Q: A phenylalanine juts from a strand amid the site on this target, an outer membrane protein beta-barrel domain-containing protein from Flavobacteriales.

The target sequence is: MKKIILTVAAVFAFGIANAQEGQFKIGAHVGLPMGDIKDAFSLNVGADVAYLWEIDEQFKVGATTGYTTFLGKTSTTDLGPFGSIEVKTDPIGFLPLAGTAQYTIAEDFFIGADLGYAIYVGKGTSDGGVYYQPKFGYQTDKFEVFAGYKGISRDGGSISSLNLGFNYKL

The starting design, a 69-residue minibinder, is: DNSEERRKMNLRIILNMFRFVKQELKDYIEEVDNSDMSDEDKAEYKGIIETAIAMVDFMIEVVEEELAQ

The predicted pose of the binder on its target:
Amino acid sequence: MKKIILTVAAVFAFGIANAQEGQFKIGAHVGLPMGDIKDAFSLNVGADVAYLWEIDEQFKVGATTGYTTFLGKTSTTDLGPFGSIEVKTDPIGFLPLAGTAQYTIAEDFFIGADLGYAIYVGKGTSDGGVYYQPKFGYQTDKFEVFAGYKGISRDGGSISSLNLGFNYKL
Amino acid sequence: DNSEERRKMNLRIILNMFRFVKQELKDYIEEVDNSDMSDEDKAEYKGIIETAIAMVDFMIEVVEEELAQ
Repeated sequence: MKKIILTVAAVFAFGIANAQEGQFKIGAHVGLPMGDIKDAFSLNVGADVAYLWEIDEQFKVGATTGYTTFLGKTSTTDLGPFGSIEVKTDPIGFLPLAGTAQYTIAEDFFIGADLGYAIYVGKGTSDGGVYYQPKFGYQTDKFEVFAGYKGISRDGGSISSLNLGFNYKL
Repeated sequence: DNSEERRKMNLRIILNMFRFVKQELKDYIEEVDNSDMSDEDKAEYKGIIETAIAMVDFMIEVVEEELAQ
């Protein structure tokens, strides 16, 4: 955990130290839980903040953070005279701290990826996990839209979603 | 020329994708309303979903403004 946080901080400081034009992005994403968790969760939503600088005309690197939450499913089983049992999955949240890279492949289309660590944020105590998100998107001077496959790999299984995201460029 | 029409086509596709996502989120609010959740849980979920809808509305507005240029 501490090494990943220091790595993200070092990437951010490297960008600032190069005195290059950096760009903030702020946005949001919605996603469909996938894989092992799709039966327990119904929706993923979140917000994103990133800062990237250009290495060249096609290549940007930076840091990203934000907040993402997975909404759990709930059902109720009636046991008659013994009452009811509610089987529910509480929402779970994460704060990712990651490096991000983005490469323009054809005019305004790009590929990219995030890699870092997602800190658990929520009720009780739980582990975070290794955060990754390969992405494909379309960009203009003002904003970008991306499709991504977000994963948080931790003990007890992966948490993943297929996302559609939007970032406004500041 | 073809590049301007291609730009508008891409923006229109993106706009339609966000409109679809907005409708799916609105449908999910109805699903939450009709669920067996407690009133407290319903309010929490609807608050989150309504926030997501507001974000998607902003995205739609930005894309519409770009398309109008």

How do they fit together?

A: All structures and binding effects here are computed, and none has been tested by experiment. Two binder helices lie across the target's strands. Binder F18 and M59 meet that phenylalanine, F166, in a largely hydrophobic patch, while binder Y28 and Y45 reach toward target S42 and L71.

Q: What does the binder mutant Y28L/Y45D do?

A: It is predicted to bind worse than the starting design. In helix 1, L28 keeps the tyrosine's contact with target L43 but loses its hydrogen bond to S42. In helix 2, D45 still meets target L71 and gains a salt bridge to K88, but gives up P91 and a hydrogen bond to the G72 backbone. Binder I48 also leaves target L71. The salt bridge apparently cannot repay these losses.

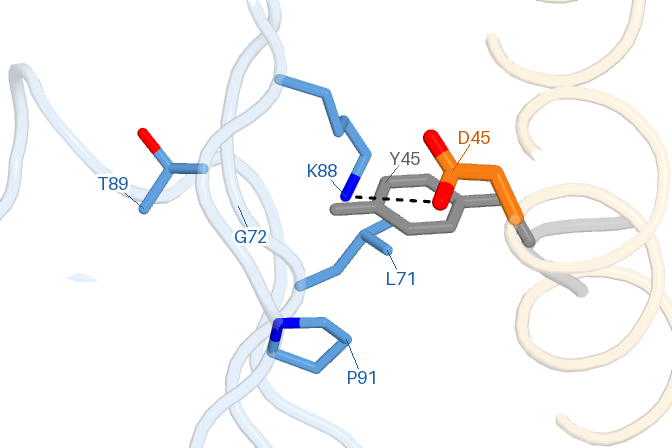
Y45D near target L71, G72, K88 and P91, with the old side chain gray, the new one orange and target residues blue. Each close-up shows one of several predicted models, with close polar atoms joined by dashes; the text follows the consensus of the predictions, so the two can differ.

Q: And M17I/F58M?

A: Predicted binding is about the same, so the starting design stays. In helix 1, I17 only grazes target L164, where methionine rests against it. Position 58, in helix 2, has no lasting target contact with either side chain.

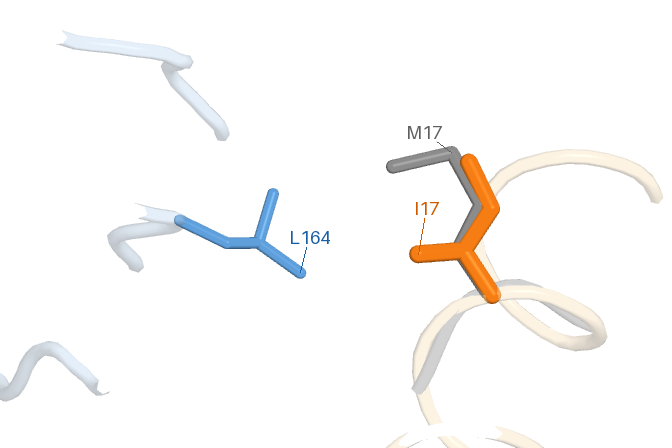
M17I beside target L164.

Q: What about D36G/V63I?

A: This mutant is predicted to bind better and becomes the best design so far. Near the end of helix 2, I63 keeps valine's contact with target F143 and also reaches F166. Binder L11 gains contact with target F143 too. Loop position 36 merely brushes the target, at T76 before and E86 after. Fuller packing against the aromatic rings is a plausible cause, though the two substitutions cannot be separated.

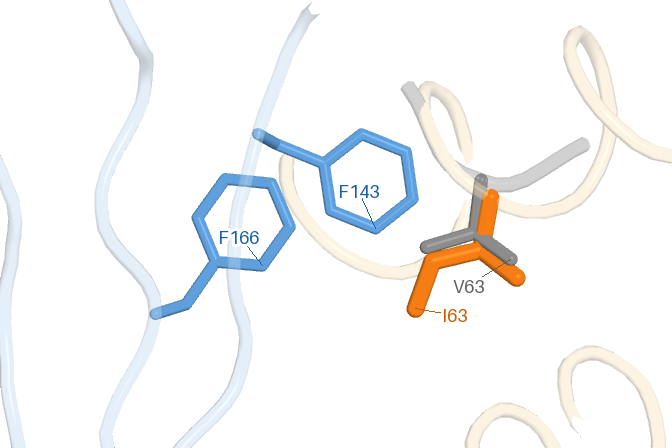
V63I beside target F143 and F166.

Q: How does M55H fare on that background?

A: The calculation strongly disfavors it. Both side chains lie against target A28 from helix 2, so the contacts alone do not explain the drop. Histidine is more polar and less pliable than methionine, and may be costly to bury against alanine's methyl group.

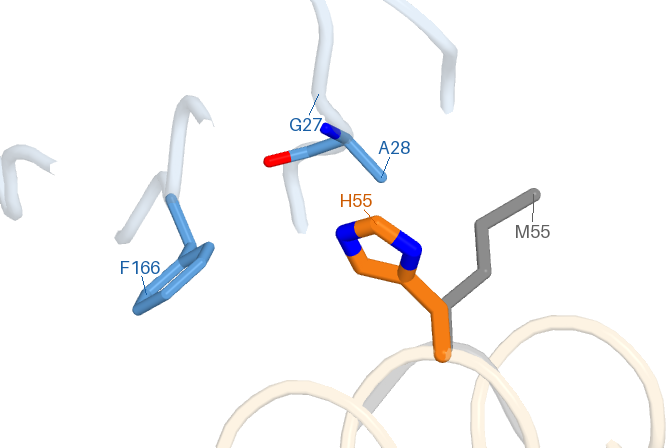
M55H with target G27, A28 and F166.

Q: What happens with F18E?

A: It is predicted to diminish binding. From helix 1, F18 nestles among target V145, L164 and F166, which glutamate hardly reaches. A carboxylate probably suits this oily patch poorly, and a new contact between binder F58 and target Y168 does not compensate.

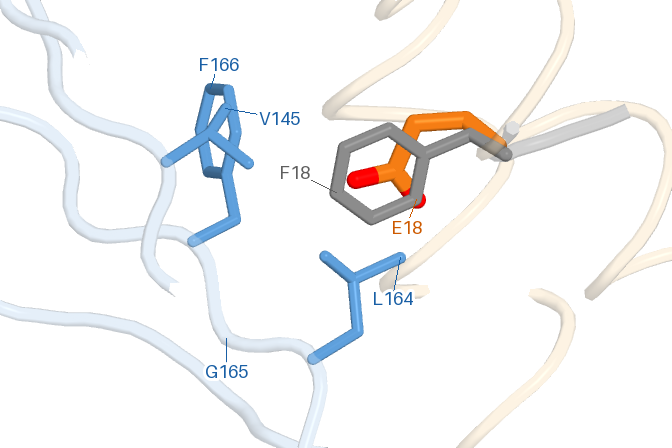
F18E with target V145, L164 and F166.

Q: And I14Q/L25F/S35R?

A: By the model, this mutant is less likely to bind, and it sits differently on the target. In helix 1, position 14 trades target Y138 and V145 for F109, while position 25 keeps target V30 but exchanges L43 for L32 and L164. Loop position 35 loses its faint contact with target E86. With the whole binder shifted, no single substitution can be blamed.

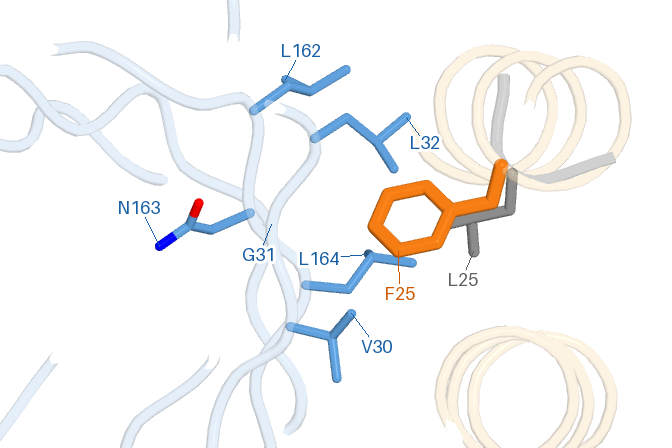
L25F near target V30, L32 and L164, with the old binder superimposed on the new pose.

Q: What does Y45E/I48M give?

A: It is predicted to bind far worse, and the model cannot place it reliably, so its contacts are unknown. In the best design so far, binder Y45 and I48 both lean on target L71, and the tyrosine also engages G72 and P91. Replacing that ring with a charge may remove an anchor.

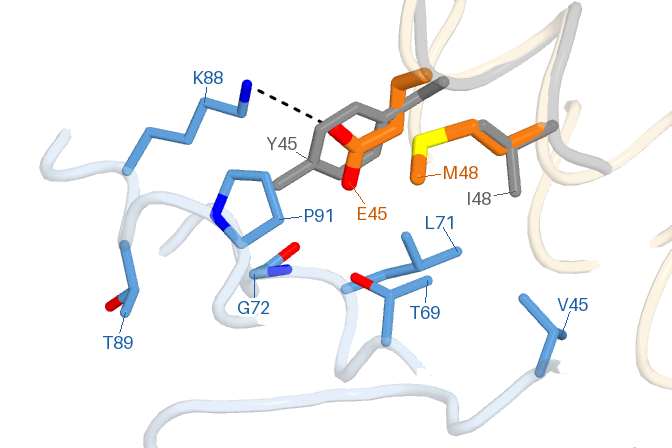
Y45E/I48M with target L71, G72, K88 and P91.

Q: How about L11W/V21L/G36R?

A: It is much less likely to bind, by the model. In helix 1, W11 spreads from target F143 onto Y138, T140 and V145, and L21 keeps valine's contact with target V30. R36 only skims the target. Meanwhile binder F18 and I63 lose target F166, and binder M59 loses target A28. The added bulk may prop the helices away from the middle of the site.

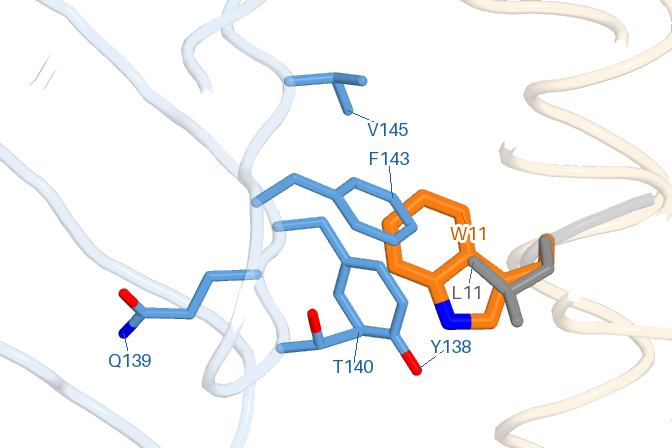
L11W with target Y138, T140, F143 and V145.

Q: And L11F/E66Y?

A: The pair is disfavored by the calculation. Both positions keep target F143, with F11 adding Y138 and T140, and Y66, at the end of helix 2, adding T140. Binder R7 gains a salt bridge to target D108, and binder N10 a hydrogen bond to target Y138. Yet binder F18 again loses target F166, which suggests that gains at the rim come at the center's expense.

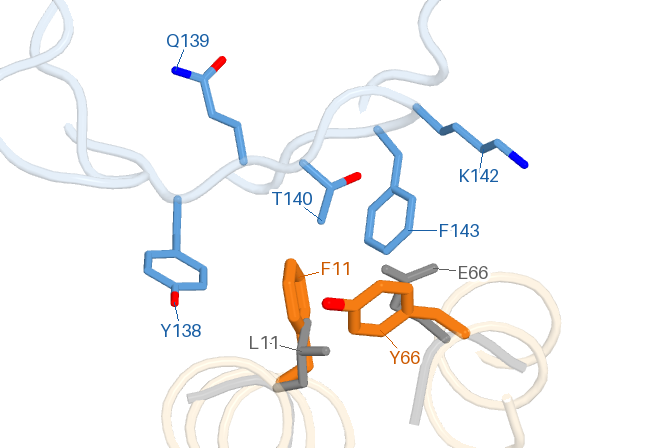
L11F/E66Y with target Y138, T140 and F143.

Q: What is the effect of Y45V/M59I?

A: It is predicted to diminish binding sharply. V45 makes no stable target contact, forfeiting L71, P91 and the hydrogen bond to G72. Farther along helix 2, I59 holds target F166 but loses A28. Both replacements are shorter and beta-branched, so lost reach and a weaker tendency to form a helix could contribute.

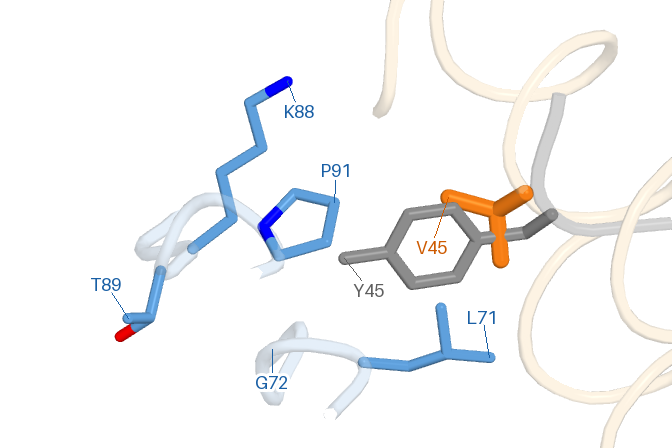
Y45V with target L71, G72 and P91.

Q: And of Y45E/I48W/I63V?

A: Binding is predicted to be far worse, with no trustworthy placement from which to read contacts. The mutant changes both binder residues that meet target L71 and shortens the one spanning target F143 and F166. Every mutant lacking Y45 is disfavored, which implicates the tyrosine, although it is never replaced alone.

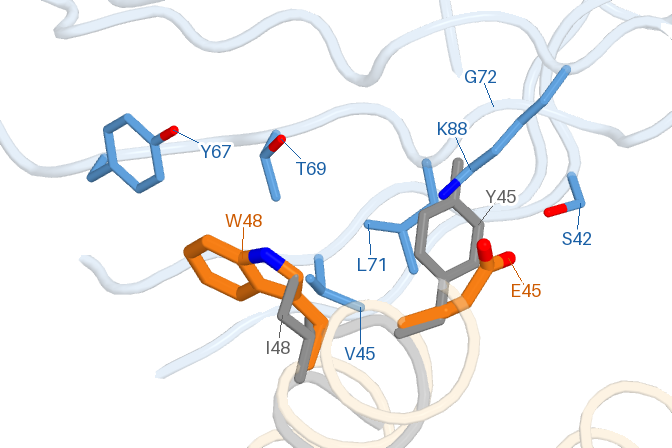
Y45E/I48W with target V45, L71, G72 and K88.

Q: What does I14M/F18M/G36K do?

A: It is predicted to boost binding, and all three substitutions pass into the best design so far. M14 retains target Y138 and V145 and adds F143. M18 covers target V145, L164 and F166 as phenylalanine does, while K36 only brushes target E86. Elsewhere, binder Y28, M55 and V56 gain target L71, G27 and F166 respectively, as binder L25, I48 and M59 lose target L43, L71 and A28. Flexible methionines may let the helices settle more comfortably, but the credit belongs to the set.

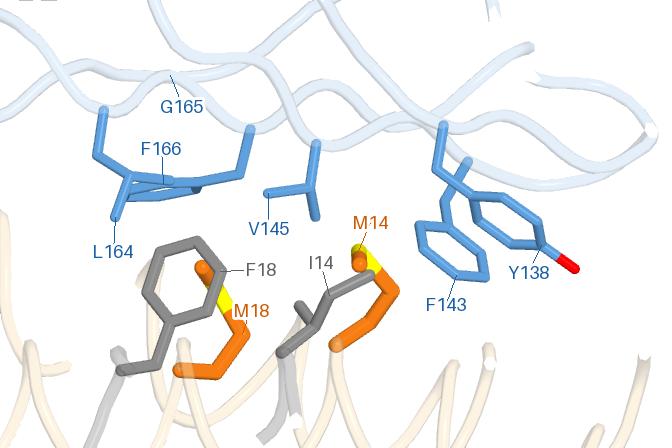
I14M/F18M with target Y138, F143, V145, L164 and F166.

Q: What about M17L?

A: The calculation favors it, and it joins the best design so far. The contacts do not show why: methionine rests on target L164, whereas leucine only grazes it and V145. Leucine may support the helix with less flexibility to lose on binding. Isoleucine, which leaves the prediction unchanged alongside F58M, is less suited to helices.

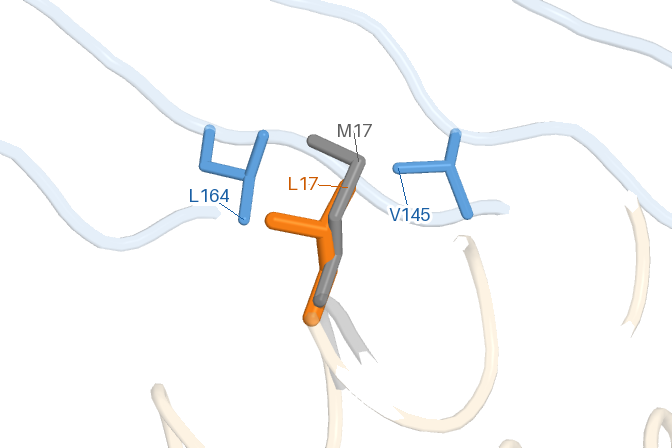
M17L beside target V145 and L164.

Q: How does K36F/I49Y/V56F compare?

A: Predicted binding is essentially level, so the mutant is not kept. F36 stays against target E86 and adds a backbone hydrogen bond to it. In helix 2, Y49 firms up faint contacts with target L43, V45 and L71, and F56 extends from target F166 to A28, H29 and V30. However, binder M14 loses target F143, and binder Y28 loses target L71 as its hydrogen bond moves to the S42 backbone. Gains and losses may cancel.

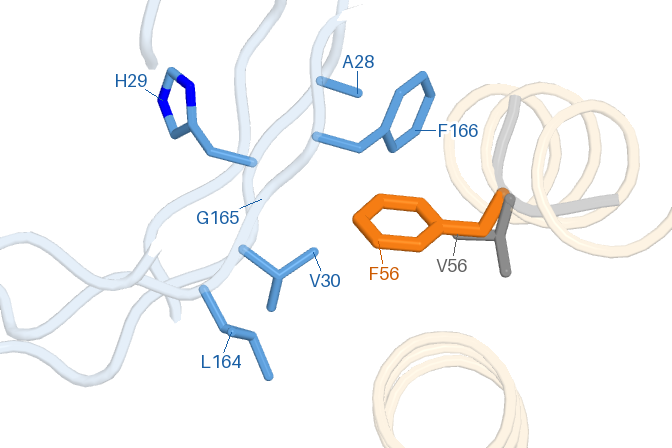
V56F with target A28, H29, V30 and F166.

Q: And I48T/M55H?

A: The model makes this mutant far less likely to bind and finds no dependable arrangement for it. Before substitution, binder I48 has only light contact with target V45 and L71, while binder M55 covers target G27 and A28. Given its effect alone, M55H is the likelier culprit.

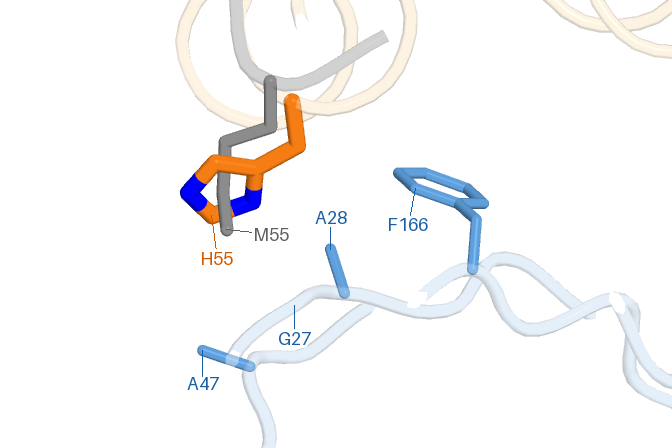
M55H near target G27, A28 and F166, with the mutant superimposed on the earlier design's pose.

Q: What about E24K/Y28L/M55H?

A: It is heavily disfavored by the calculation. Position 24, in helix 1, has no persistent target contact either way. L28 keeps target L43 but loses S42 and L71, and binder M14 and V21 lose target F143 and V30 respectively. H55 stays on target G27 and A28, adds F166, and hydrogen bonds to the backbone of A28 and F166. Such bonds may not repay the cost of stripping water from histidine.

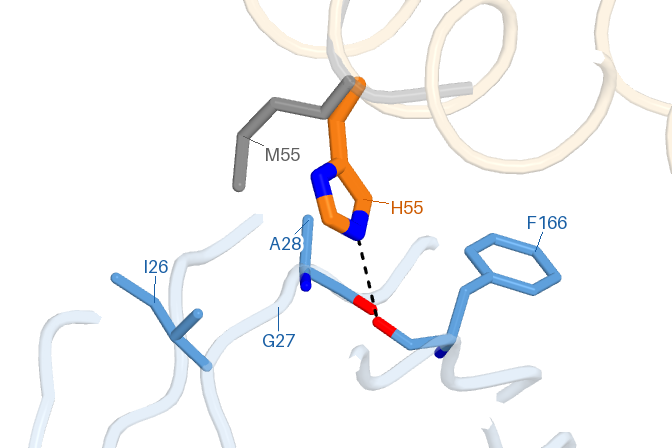
M55H with target I26, G27, A28 and F166.

Q: Which design comes out best overall?

A: The one carrying I14M/M17L/F18M/D36K/V63I relative to the start. It is predicted to bind far better than the starting design, and its interface is modeled with confidence.

Its sequence is: DNSEERRKMNLRIMLNLMRFVKQELKDYIEEVDNSKMSDEDKAEYKGIIETAIAMVDFMIEVIEEELAQ

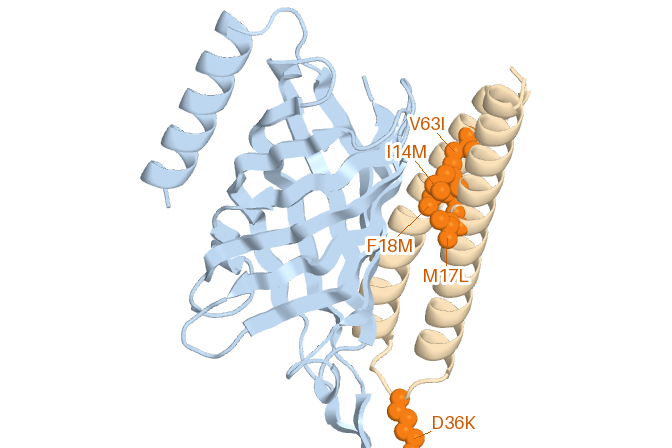
The whole final complex, with the target pale blue, the binder pale orange and side chains that differ from the start as orange spheres.

Q: So what does this target want from a binder?

A: The predictions favor medium-sized hydrophobic side chains over the target patch of Y138, F143, V145 and F166. Binder M14, M18, M59 and I63 supply them, with leucine at 17 on the fringe. Methionine is preferred to histidine at binder position 55, over target G27 and A28. At the other end, the predictions favor keeping binder Y28 and Y45, whose rings lie against target L71 while they hydrogen bond to target S42 and the G72 backbone respectively.

The clearest things to avoid are glutamate at binder position 18 and histidine at 55, each disfavored alone. Combined substitutions also argue against removing those tyrosines or placing large aromatics at binder position 11. Extra contacts do not by themselves improve predicted binding, particularly when contact with target F166 is lost in exchange.